Designing a minibinder against the Klebsiella pilus assembly protein PilZ

Target sequence: MVQRRRDPRFRLRHEHEFFCHGRHKNGENYLFEIKDISDGGCALMTRSPNLKFLSHNAILKNAILALAEYGEITVDLVIKNVVMVTLDDNEKSDSYYQISCQFKFRHLDNKKRIEKVLLDLIMEAKRKKRV

Starting binder: MSREEKRRKRLKKIRTRVRPLRFTVDSIEEVAAKMRKSKDKKRNAELLEQYLYLIEIARQLIERIRKVAEEL

Backbone model:
């Protein structure tokens, strides 16, 4: 078994509201919420049925991470997994799709920007707990 | 954090959410145009679902902007 290094993932809270959006080469727009983020990838969420282009190892080129006050960072996303999550505790079952992605950076500057965002998020979370 | 720093950060939160809101509105317009031209029942059902999802995201962004503005 090959041991892969796990990147620490920062779980985003409601007030962050980070998004991933872009245009697939087939002409369709997409918009996903970002549920967590690390320096190597992210988990996205959508309730949209427009998932036809999200097969394993498919690449979303030039996806835009809209990270609120941190601005926008362009990355390529490699789709690793798409799972339907069903909320079993509801009488009306709500479902959404969770999409696991790895980043591919065309430019090292964008990798460094994500690392800085993660550091800032971690430091902000620690500061709030100390108060 | 000073009161002015908190206010500046909240104004920045508003500004940076306007960008995805603009993209969302542009996407809604594109989907609506596709729906007007399409006669394929299956495609129109998929476009309608995408349309409604985009509207929900726009509502969430507007609501977030409103809540941040109320705290100014």

Nothing here is measured in a lab: the structures and the effect of every substitution come from computation.

What happens with F to Q at position 23 and Q to Y at position 60, in the binder's first and second helices? The starting design, our baseline, has no reliable docked position, so neither residue has known partners. Predicted binding is reduced, and the placement stays too uncertain to explain why.

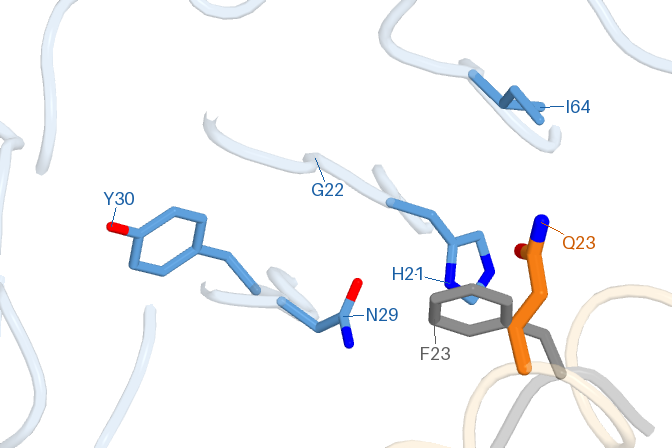
F to Q at position 23 near target H21, N29 and Y30, with the old side chain gray, the new one orange and target residues blue. Dashes in these pictures mark polar contacts in a single prediction; the text follows the consensus of the predictions, so the two can differ.

How does K to R at position 13, in the first helix, compare? Predicted binding is essentially unchanged. The arginine keeps the positive charge and only grazes target E69. The baseline stays.

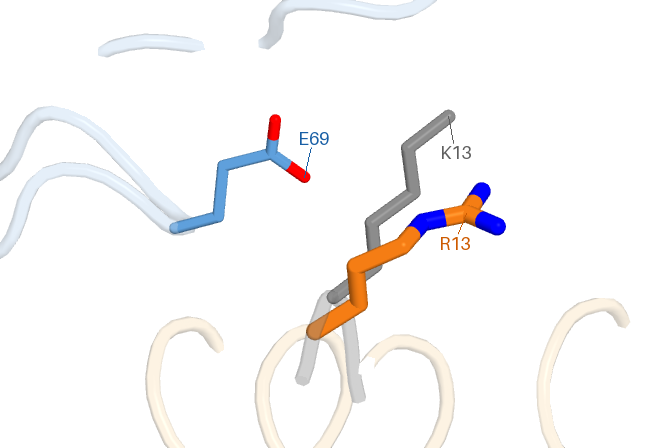
K to R at position 13, with target E69.

What about T to K at position 16, along the same helix? This candidate underperforms in silico. It has no trustworthy pose to suggest a cause.

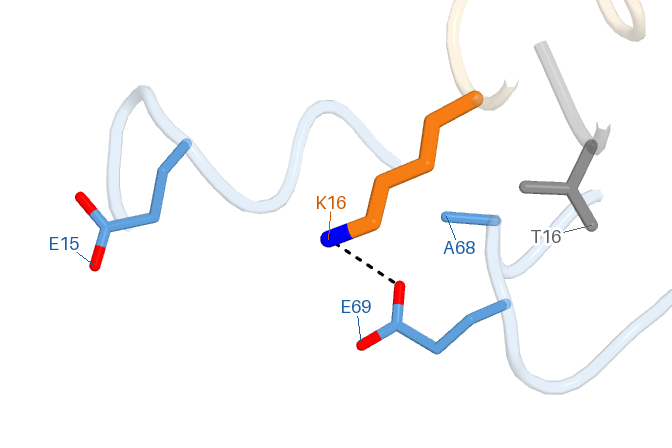
T to K at position 16, with target E15, A68 and E69.

What follows from M to E at position 1, the binder's tip, with E to Q at position 46, in the second helix? The pair is predicted to be damaging. Docking remains uncertain, and neither substitution can be singled out.

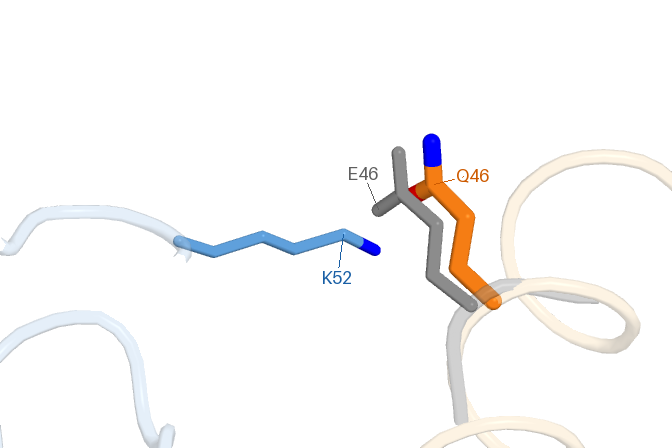
E to Q at position 46 near target K52, with the old binder overlaid on the new pose.

And M to Q at position 1 alone? It is predicted to be tolerated, though the binder still finds no dependable placement. The starting design remains the baseline.

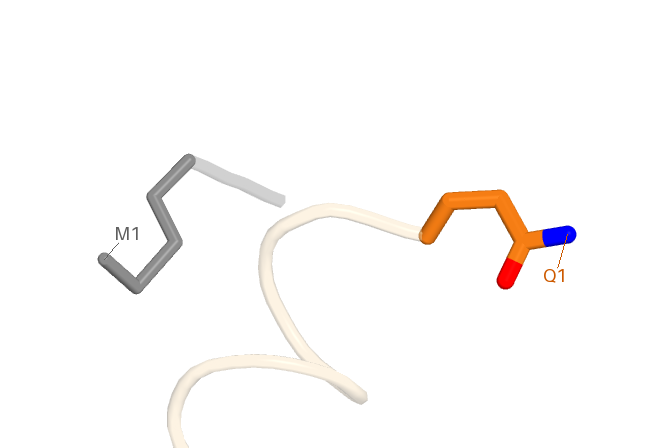
M to Q at position 1, with the old binder overlaid on the new pose and no target residue close enough to draw.

What do P to V at position 20 and I to V at position 57 do, one in each helix? Predicted binding is greatly improved, and this candidate becomes the baseline. A defined pose appears, with binder V20 against target F19 and binder V57 just reaching target L31. Removing a proline may regularize the first helix while supplying a hydrophobic contact, but the two effects cannot be separated.

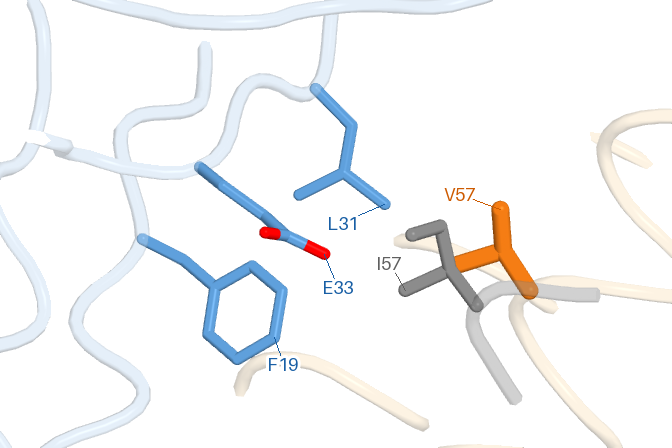
I to V at position 57, with target F19, L31 and E33.

How does Y to Q at position 53 fare, where the second helix's tyrosine lies against target R47, S48 and P49? Predicted affinity stays about level. The glutamine retains only R47, and binder R17 loses its packing on target E17. The ring's wider reach seems dispensable here, though the baseline keeps it.

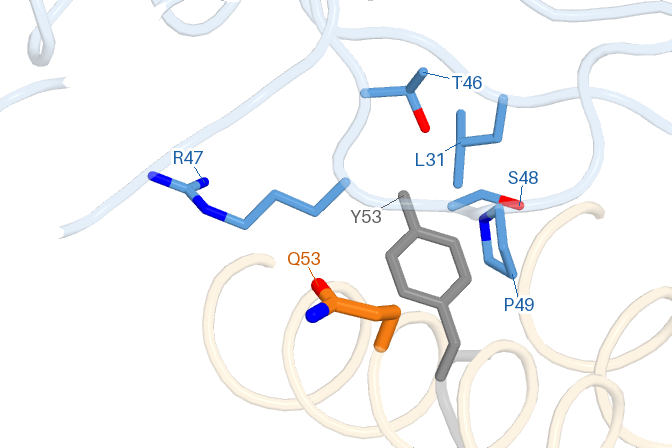
Y to Q at position 53, with target R47, S48 and P49.

What comes of R to H at position 17? This first-helix arginine forms a salt bridge with target E17 and a hydrogen bond to the backbone of target H16. The substitution is predicted to stabilize the complex and is carried forward. Histidine rests against target E17 and A68, while binder K13 takes over the salt bridge and binder V57 settles onto target L31. The shorter side chain may let the helices seat more closely.

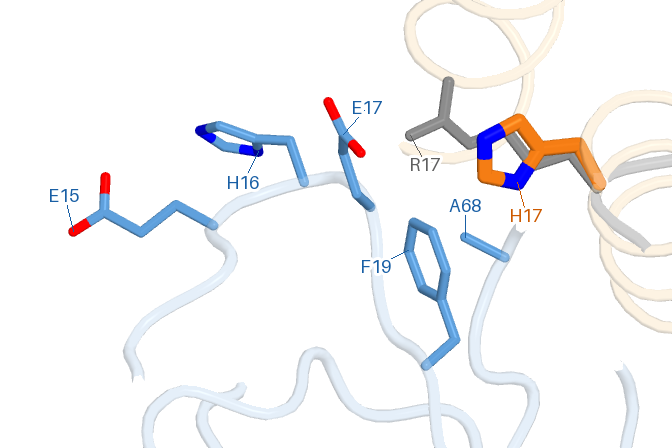
R to H at position 17, with target H16, E17 and A68.

What about E to K at position 30 with K to R at position 39? Binder E30 pairs with target R23, whereas K39 sits in a loop without a lasting partner. Predicted binding is unchanged, so the baseline stands. The new K30 faces the like charge of R23 but hydrogen-bonds to target N29, and R39 stays unengaged. Binder D26 now pairs with R23, which may compensate.

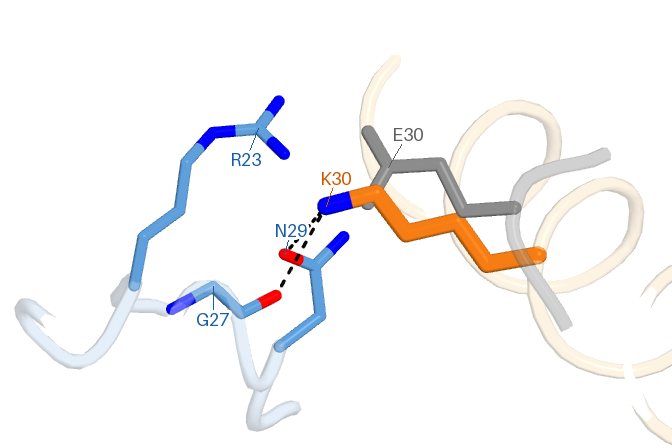
E to K at position 30, with target R23 and N29.

What is the effect of F to N at position 23, where the ring lies across target H21, N29 and Y30? Predicted affinity is lower. Asparagine touches only H21, binder T24 leaves target L31, and binder S27 loses its hydrogen bond to target N29. The broad ring probably steadies this stretch of helix as a small polar group cannot.

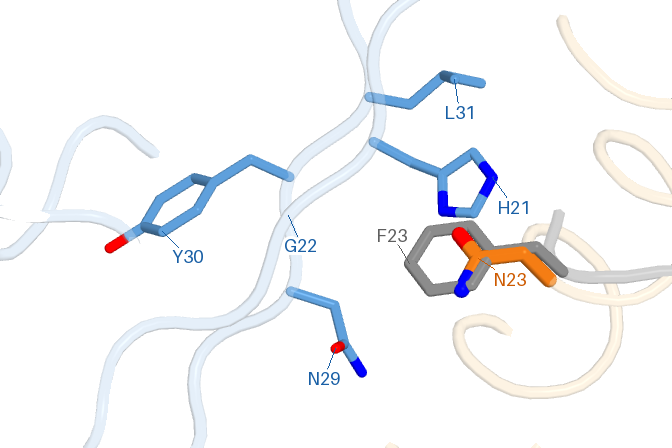
F to N at position 23, with target H21, N29, Y30 and L31.

How does the second helix respond to Y to R at position 53, Q to R at position 60, L to K at position 61 and R to D at position 64? Binder Y53 contacts target T46, R47 and S48, Q60 has no steady partner, L61 meets target F19, and R64 meets target E17. The set is predicted to destabilize the complex severely, and the defined pose disappears. Lysine beside F19 and aspartate beside E17 are plausible causes, though neither is tested alone.

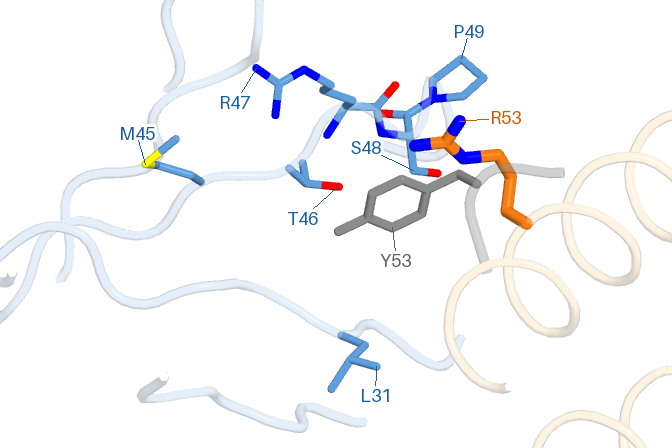
Y to R at position 53, with target T46, R47 and S48.

What results from E to K at position 30, E to Q at position 49, Q to T at position 50 and Q to R at position 60? In the baseline, E30 pairs with target R23, E49 touches target P49, Q50 touches target N50, and Q60 is free. This candidate outperforms in silico and becomes the baseline. Binder Q49 hydrogen-bonds to the backbone of target R47, T50 hydrogen-bonds to target S48, and R60 bridges target E17 and E33. These gains may outweigh K30's proximity to R23 and the loss of binder K13 and H17 contacts with E17, but no single substitution can take the credit.

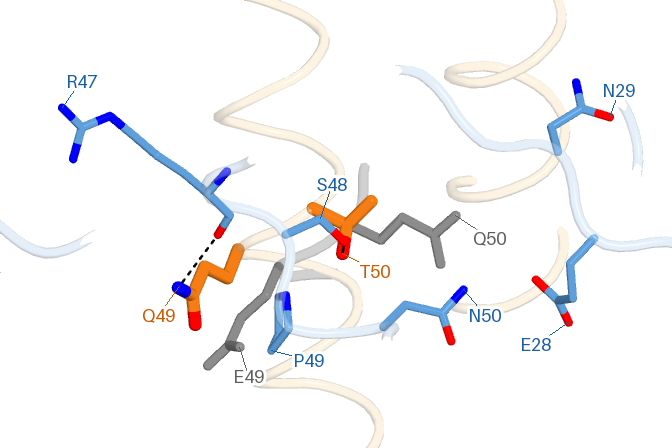
Q to T at position 50 and E to Q at position 49, with target R47, S48, P49 and N50.

What about K to M at position 12, V to S at position 18, R to G at position 19 and Y to W at position 53? Binder K12 touches target E69, V18 has no steady partner, R19 pairs with target E72, and Y53 contacts target E33, T46 and R47. The combination is predicted to be tolerated, and the baseline holds. Methionine adds target G71, serine stays free, glycine gives up the salt bridge, and tryptophan trades the E33 hydrogen bond for packing on target L31. Either the lost bonds matter little or the new packing offsets them.

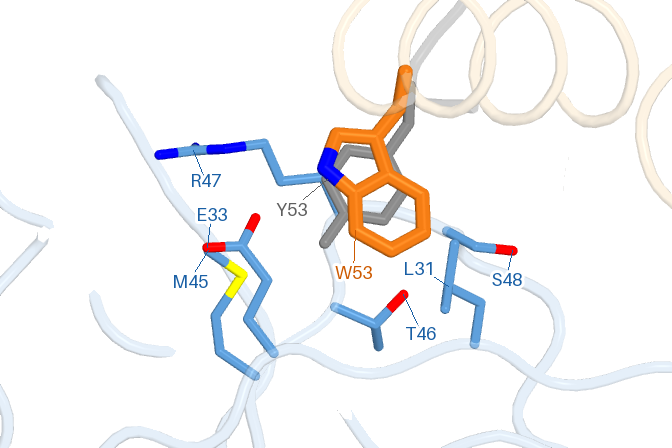
Y to W at position 53, with target L31, E33, T46 and R47.

Where do R to N at position 19, F to Y at position 23, Q to H at position 49 and V to D at position 57 lead? Besides binder R19's link to target E72, these positions supply F23's contacts around target N29, Q49's bond to target R47 and V57's packing on target F19 and L31. Predicted binding is sharply reduced. Binder N19 and Y23 both hydrogen-bond to E72, with the ring leaving target G22, N29 and Y30. Binder H49 loses the backbone bond, and D57 loses F19. A charge on that hydrophobic patch is a likely cost, although the shifted ring may contribute.

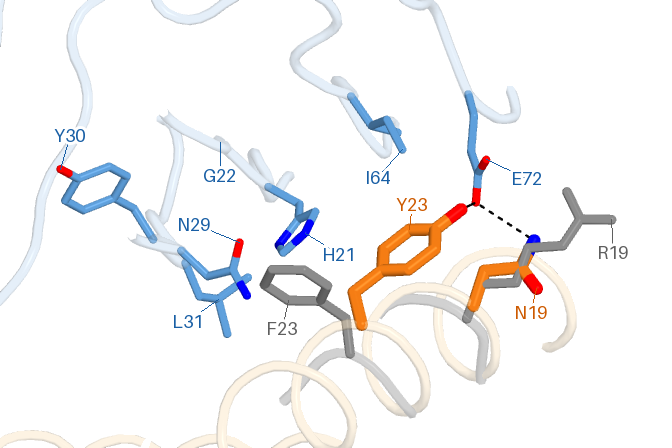
F to Y at position 23 and R to N at position 19, with target H21, N29, Y30, I64 and E72.

What happens with H to S at position 17, F to E at position 23, K to F at position 30 and L to R at position 54? The old residues sit by target A68, the patch around H21, R23 and L31, respectively. The candidate underperforms in silico. Binder S17 loses contact, E23 keeps only H21, F30 touches target E28, and R54 still reaches L31. Binder D26 and S27 also release target N29. This resembles the earlier loss of F23, though the other substitutions could share the blame.

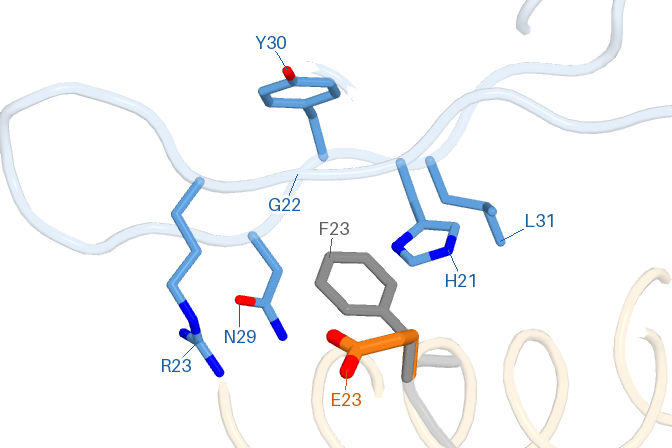
F to E at position 23, with target H21, G22, N29 and Y30.

And what of R to G at position 19 with R to A at position 64, where the arginines pair with target E72 and E17, respectively? Predicted binding is unchanged, and the baseline stays. Both small residues only brush the target, and binder R60 also loses its bridge to E17. Binder K12 and T16 gain packing around target G71, perhaps making up the difference.

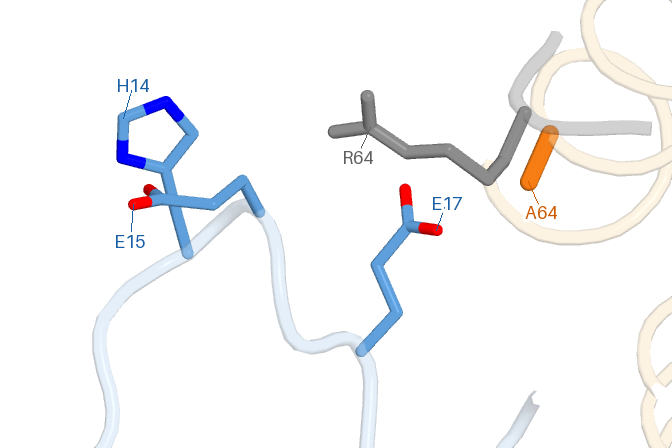
R to A at position 64, with target H14, E15 and E17.

The best design overall carries V20, H17, K30, Q49, T50, V57 and R60. Its interface is confidently modelled, and its predicted binding is far better than the starting design's.

Final binder: MSREEKRRKRLKKIRTHVRVLRFTVDSIEKVAAKMRKSKDKKRNAELLQTYLYLIEVARRLIERIRKVAEEL

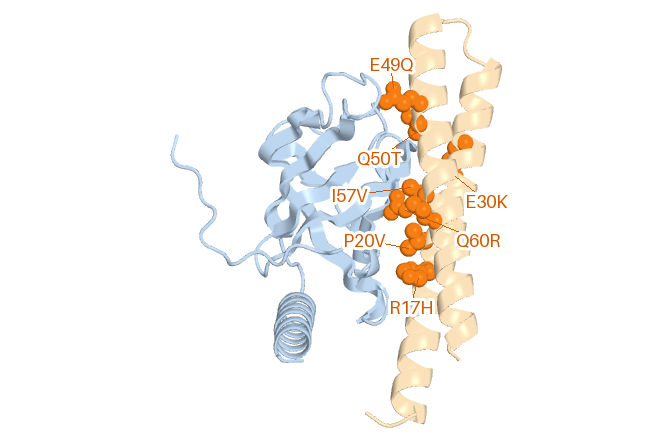
The final complex, with the target pale blue, the binder pale orange and side chains that differ from the start as orange spheres.

The predictions favor two helices presenting hydrophobic side chains to target F19 and L31, through binder V20, L54, V57 and L61, with phenylalanine at position 23 covering target H21 through Y30's neighboring surface. They prefer histidine to arginine at position 17, beside target A68. As a group, hydrogen-bonding residues at 49 and 50, facing target R47 and S48, and arginine at 60, facing target E17 and E33, also appear helpful. Position 53 is more forgiving, and the salt bridges from 19 and 64 look dispensable. The predictions argue against small or charged replacements for F23 and, less conclusively because these came with other substitutions, against proline at 20 and charges at 57 or 61.